User: The target is an SbsA Ig-like domain-containing protein from Planctomycetota.

Target sequence: MTQRSDDISPRTNFHRHDLSQPASSPVARQFDARDNASFVWSFPTRSRTMSRALFAVIALTLFLDVAGRADDVTLASMPPVVVKTNPVAGASDVDPKVAEIRVTFSKPMADESWSWSTLSEESFPQVNGKPSYQKDQRTCVLPVKLLPGKTYAIWINSNKFHNFKDPDGRPAVPYLLVFKTSE

Starting minibinder: EEEEEELEDLFEFFLAQEPPPIENPEDLTEEELERLYYRNYRFNRRMQRYLERNGDPRILRFQ

A model of the two together, with the target as the first chain:
């Protein structure tokens, strides 16, 4: 009998409970890019313990680190970043009949790999289809059904789920998209 | 409700932090892309810090 801790992934969310399996540790929920990508590299370790040791290292290596900064951040080596969204981030009167959320990145992205993740159940839109990239491989489209008079908040990557990535596997810098629909 | 109030507070903070949208992302130079990278990195750090300090863990999940 061969079992893995990722047995949950094969199920299409089970019952009506939205992954309400014992989420005693309520982590943000990602809409299911994991169908398309191995979640192996979704082992992001969120290190909060880099406090005092990090300061000491920074102080000692400021001079040495300068030499690598410009060379390490080139167009090819730069992680993807969100450059725009539709609905526009921060919009307060989005038409609730809008049927898609779109995110455009600074560079082409790996196909079939994304992390549209939950901040809260209340603020995550109802998904109405599978995400897909447009032909430019820069704009990912998430089909949705929006309700009027609601605030929506969607993680486009997070510290835990970062499957938006370029073809070399560099995760996009996480981005929290927030907007409100009109009444 | 408590959830609606929390989301309203989040929205107001988001507006104060959100960088202006970019009209023509395909025309960005390498220098502009580098600045956008650091701007987005800092923006994400501010949002994460806000959620850490101010989010109700029953409503807004820290990531």
């Amino acid at each position: 009998m061969t079992q893995r801790s990722d047995d949950i992934s094969p199920r299409t969310n089970f019952h009506r409970h939205d992954l309400s399996q014992p989420a005693s540790s309520p982590v943000a929920r990602q809409f299911d890019a994991r169908d398309n990508a191995s979640f192996v590299w979704s082992f992001p370790t969120r290190s909060r313990t880099m406090s005092r040791a990090l300061f000491a290292v920074i102080a000692l290596t400021l001079f040495l680190d300068v030499a690598g900064r410009a060379d390490d951040v080139t167009l090819a080596s730069m992680p993807p970043v969100v450059v725009k969204t539709n609905p526009v981030a921060g919009a307060s009167d989005v038409d609730p009949k809008v049927a898609e959320i779109r995110v455009t990145f600074s560079k082409p992205m790996a196909d079939e790999s994304w992390s549209w993740s939950t901040l809260s159940e209340e603020s995550f839109p109802q998904v109405n289809g599978k995400p897909s990239y447009q032909k430019d491989q820069r704009t990912c489209v998430l089909p949705v059904k929006l309700l009027p008079g609601k605030t929506y908040a969607i993680w486009i990557n997070s510290n835990k789920f970062h499957n938006f990535k370029d073809p070399d596997g560099r995760p996009a810098v996480p981005y929290l998209l927030v907007f409100k629909t009109s009444e | 409700e408590e959830e609606e109030e929390e989301l309203e507070d989040l929205f107001e903070f988001f507006l104060a932090q959100e960088p202006p949208p970019i009209e023509n992302p395909e025309d960005l130079t390498e220098e502009e892309l580098e600045r956008l990278y650091y701007r987005n990195y800092r923006f994400n750090r501010r949002m994460q810090r806000y959620l850490e300090r101010n989010g109700d863990p029953r409503i807004l999940r820290f990531q």

Reply: All structures and binding changes discussed here come from computation, not from experiment.

User: What happens with F14N, E34R and F43M in the binder? F14 lies against the target's A89, G90, L177 and V178, E34 against V73, and F43 against Y175.

Reply: Predicted binding is much weaker, and no reliable bound structure emerges. Small, polar asparagine probably cannot cover the nonpolar patch under F14, though the other mutations may contribute.

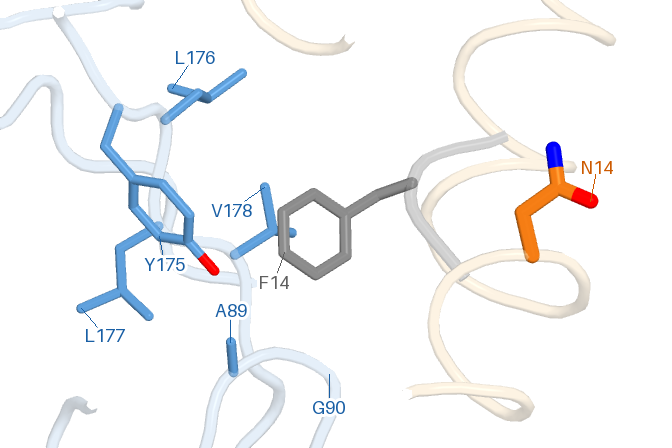
F14N near target A89, G90, L177 and V178, with the old side chain gray, the new one orange and target residues blue. In every panel, a dashed line is a polar contact in that particular model; the text follows the consensus of the predictions, so the two can differ.

User: Back on the starting design, what about L51Y and F62L? L51 touches the target's L119 and W155, while F62 has no consistent partner.

Reply: The pair is predicted to destabilize the complex greatly, leaving the binder's placement uncertain. Tyrosine may fit poorly where leucine sits, but its effect cannot be separated from that of F62L.

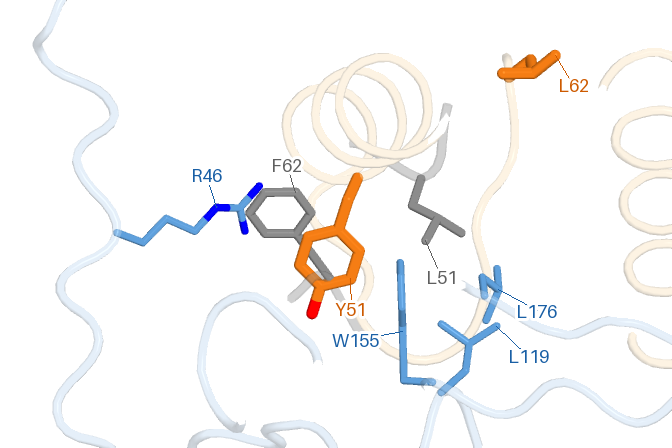
L51Y and F62L, with target L119, W155 and L176.

User: And I22V, E30L and L33V? Loop residue I22 meets the target's V83. In helix 2, E30 touches L75, and L33 touches L75 and M78.

Reply: Predicted binding is improved, and this variant becomes the parent. V22 keeps its contact, L30 spreads across the target's V73, T74 and L75, and V33 additionally reaches S106. Leucine plausibly suits this largely nonpolar patch better than charged glutamate. The binder also shifts, its E26 gaining a salt bridge to the target's R138, so no single mutation can be credited.

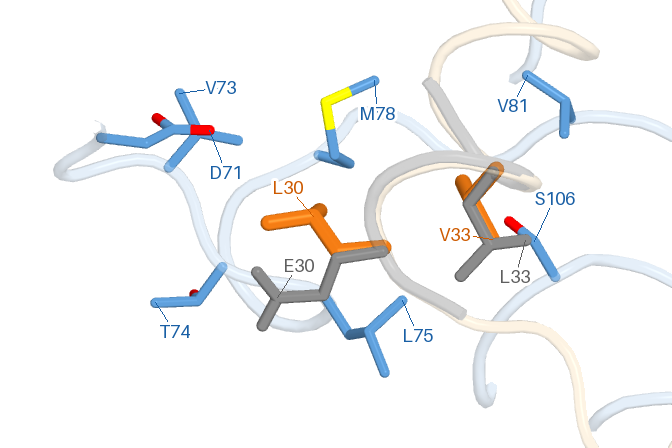
E30L and L33V, with target V73, T74, L75, M78 and S106.

User: How do L30F and Y37L fare? L30 covers the patch just described, and Y37 contacts the target's M78, P79, V81 and V173.

Reply: They are predicted to be highly damaging, with no dependable binding arrangement. Leucine may be too small to replace the broad tyrosine ring, or phenylalanine too bulky at position 30.

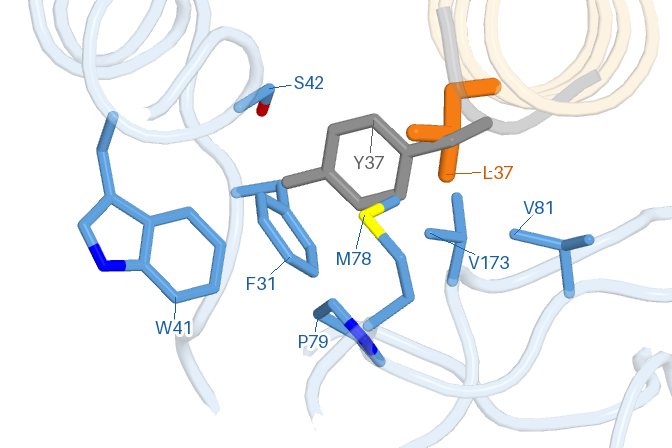
Y37L, with target M78, P79, V81 and V173.

User: What about Y38W and Q48R? Y38 makes no lasting contact, and Q48 rests against the target's W155.

Reply: This variant is expected to be a far weaker binder, and its position on the target is unresolved. The parent's contacts offer little explanation.

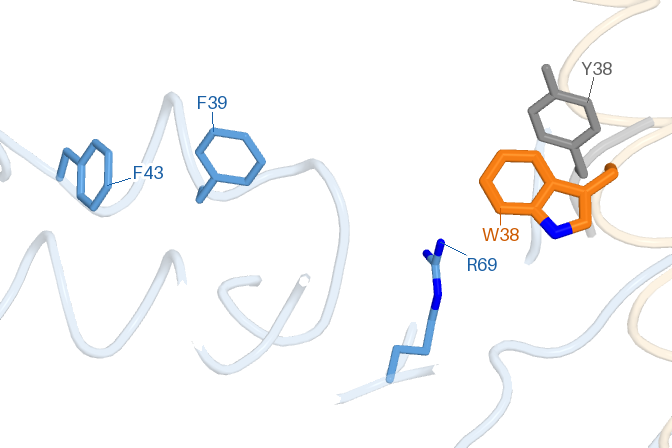
Y38W, with target F39, F43 and R69.

User: Suppose the mutations are E8M and L60P. E8 forms a salt bridge with the target's K180, and L60, in helix 3, touches L119.

Reply: Predicted binding is sharply reduced, and no trustworthy structure results. Methionine cannot form the salt bridge, and proline tends to break helices, so either could be responsible.

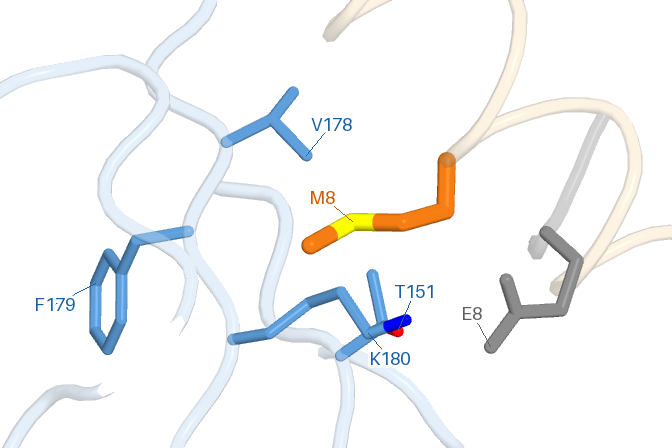
E8M, with target K180 and nearby T151, V178 and F179.

User: What do F14T and Y41R do? F14 still covers the target's A89, G90, L177 and V178, whereas Y41 only grazes V173.

Reply: Together they are predicted to destabilize the complex severely, with no clear docking position. Both variants that put a small polar residue at 14 fare poorly, suggesting that the large nonpolar ring matters, although neither tests it alone.

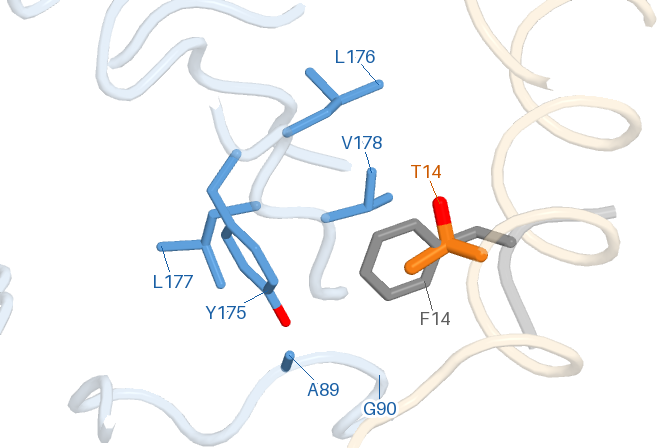
F14T, with target A89, G90, L177 and V178.

User: And P19E with L51S? P19 sits in a loop without a regular partner, and L51 now touches just the target's L119.

Reply: Predicted binding is far weaker. The binder docks differently, with E19 making a backbone hydrogen bond to the target's A89 and S51 hydrogen bonding to W155. These bonds presumably do not make up for losing leucine's nonpolar contact or proline's stiffening of the loop.

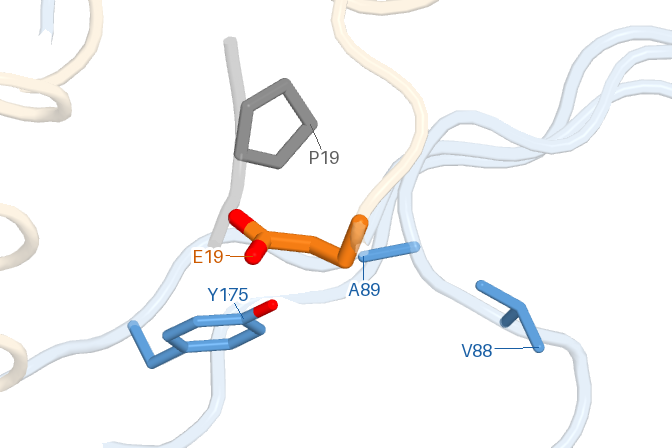
P19E, with target V88, A89 and Y175.

User: How about N44H and I59F? N44 lies against the target's P174, and I59 brushes L119 and S120.

Reply: The combination is predicted to be advantageous and is carried forward as the parent. H44 touches the target's W155 as well as P174, and F59 settles more fully onto L119 and S120. Both rings probably cover more surface than the side chains they replace. As the binder shifts, its F62 gains contacts with T118 and S120, while its L60 leaves L119.

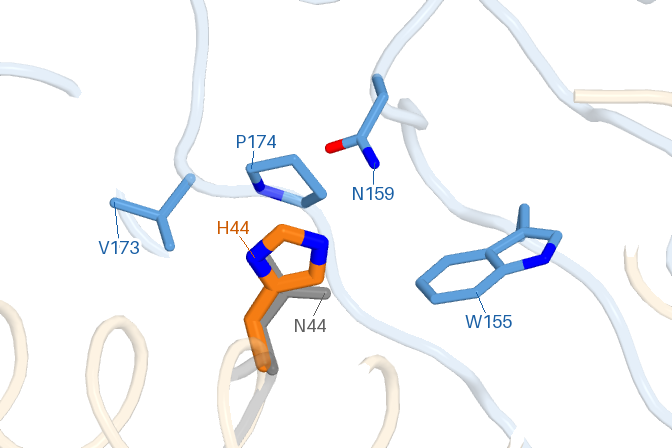
N44H, with target W155, N159, V173 and P174.

User: What follows from F11R and F62D? F11 contacts the target's G90, S92, V178, F179 and K180, and F62 now meets T118, S120 and E121.

Reply: A much weaker binder is expected, without a credible bound structure. Two aromatic contacts give way to charges, and each could meet a like charge on the target: arginine near K180, aspartate near E121.

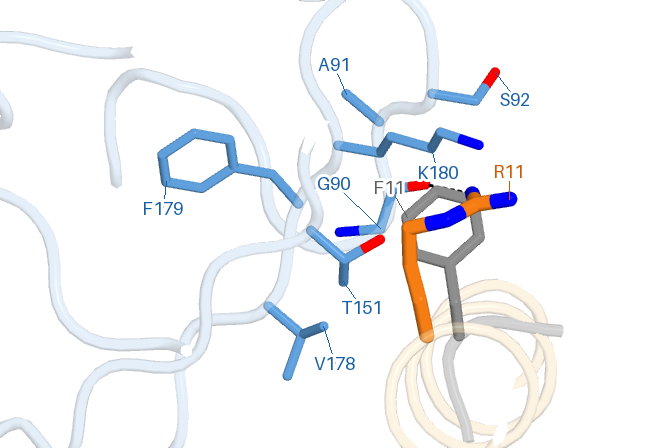
F11R, with target G90, S92, V178, F179 and K180.

User: What if F11R is paired with Y41R instead? F11 has those same partners, and Y41 is only just within reach of the target's V173.

Reply: This too is predicted to be very damaging. The binder shifts, R41 leans on the target's V173, and R11 has no stable contact. Elsewhere in helix 1, E3 and L7 also lose contacts, which suggests that F11 helps seat that helix.

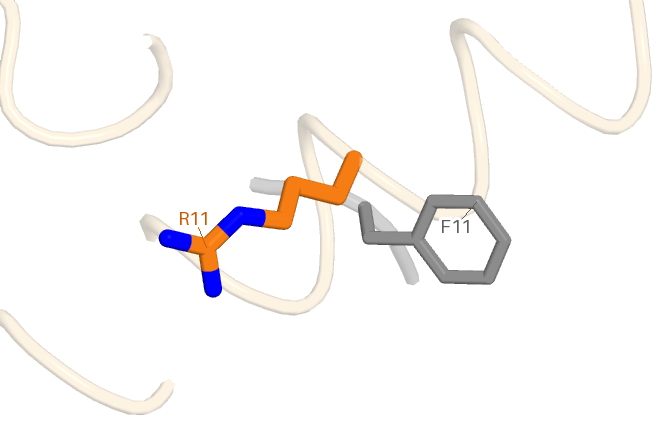
F11R in the binder.

User: And E8D with E34Q? E8 pairs with the target's K180, and E34 now touches M78.

Reply: Predicted binding is essentially unchanged, so the parent stays. D8 preserves the salt bridge, and Q34 remains against the target's M78. Position 8 seems to accept a shorter acid, and position 34 does not appear to need its charge.

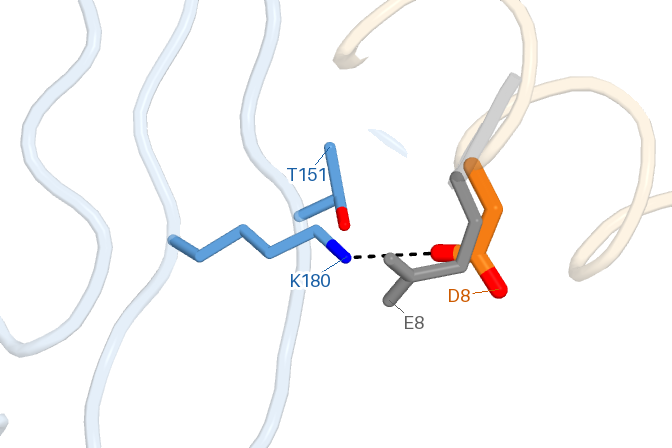
E8D, with target T151 and K180.

User: What about Q48R with F62D? Q48 lightly touches the target's W155 and N159, and F62 rests on T118, S120 and E121.

Reply: Here predicted binding is reduced. The binder shifts, R48 contacts the target's N159, and D62 gives up the ring's partners for a faint contact with K160. That lost packing is a plausible cause, but Q48R also appears in an earlier weaker variant and may share the blame.

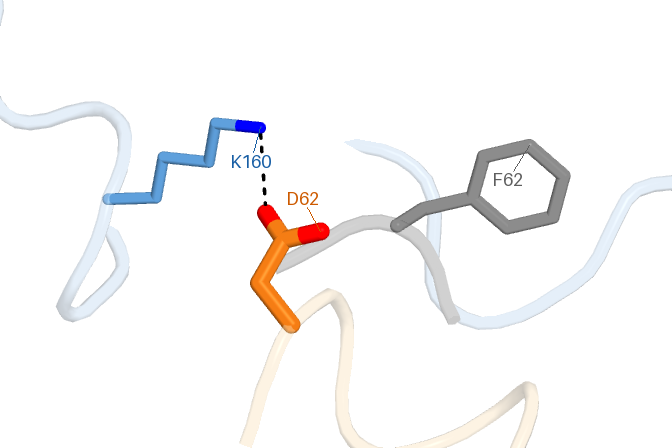
F62D, with target K160.

User: How do E3I and E26D fare? E3 hydrogen bonds to the target's S120 and lies against negatively charged E122. E26 forms a salt bridge with R138, close to the target's acidic D136.

Reply: They are predicted to stabilize the complex, making this the new parent. With a shift of the binder, I3 stays against E122 but lacks the hydrogen bond, while D26 keeps the R138 bridge and is no longer close to D136. Less repulsion between negative charges is the likely reason, though the two contributions cannot be separated.

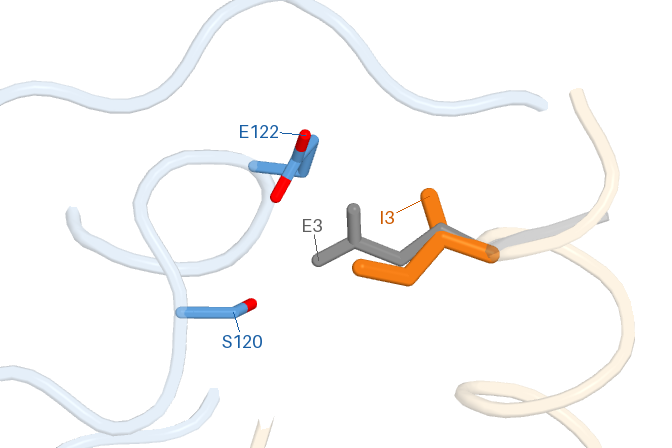
E3I, with target S120 and E122.

User: What happens with F11R and M47I? F11 still sits on the target's G90, S92, V178, F179 and K180, and M47 skims L176.

Reply: Predicted binding is greatly reduced. I47 contacts the target's W155 and L176, and R11 touches G90, V178 and F179, hydrogen bonding to the G90 backbone. However, the binder's F14 loses V178 and its L51 loses L119. F11R accompanies a large predicted loss with three different partner mutations, so arginine is probably a poor substitute for the ring.

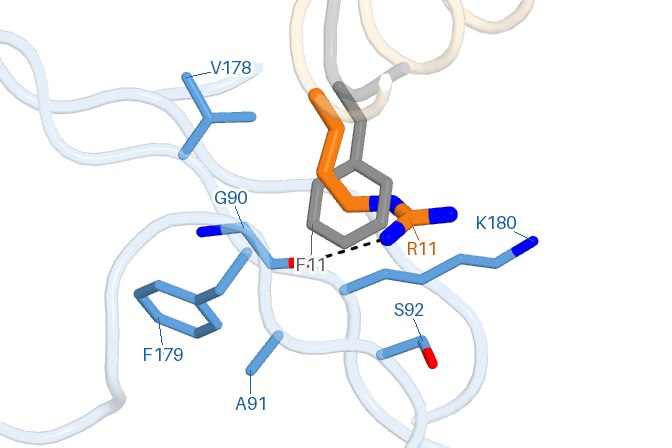
F11R, with target G90, S92, V178, F179 and K180.

User: Which design is best overall?

Reply: The parent carrying E3I, I22V, E26D, E30L, L33V, N44H and I59F. It is expected to be a far stronger binder than the starting design, and its interface is predicted with confidence.

Final sequence: EEIEEELEDLFEFFLAQEPPPVENPDDLTLEEVERLYYRNYRFHRRMQRYLERNGDPRFLRFQ

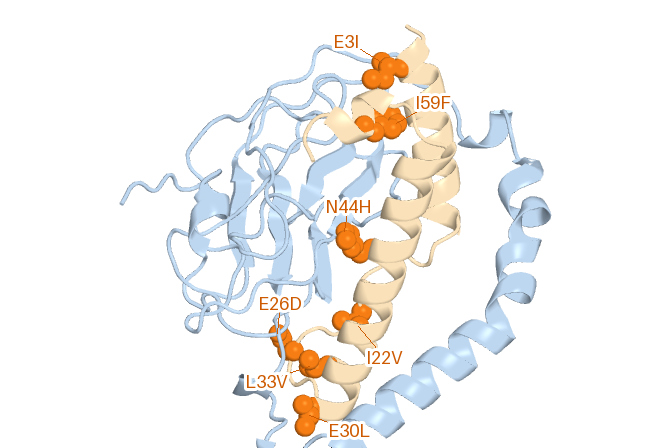
The final complex, with the target pale blue, the binder pale orange and side chains that differ from the start as orange spheres.

User: What does this target want from a binder?

Reply: The predictions favor broad nonpolar coverage, though the evidence comes from combined mutations. In the binder's helix 1, F11 and F14 cover the target's G90 and its strand from L177 to K180. In helix 2, they favor L30 and V33 around the target's L75, Y37 over M78 to V81, H44 against W155 and P174, and L51 against L119 and W155. The binder's aromatic F59 and F62 cover the target's loop from T118 to E121.

They also favor matched charges: an acid at binder position 8 for the target's K180, aspartate at 26 for R138, and an uncharged residue at 3 beside E122. They argue against arginine at 11, small polar residues at 14 or 51, aspartate at 62, and giving up nonpolar contacts for new hydrogen bonds.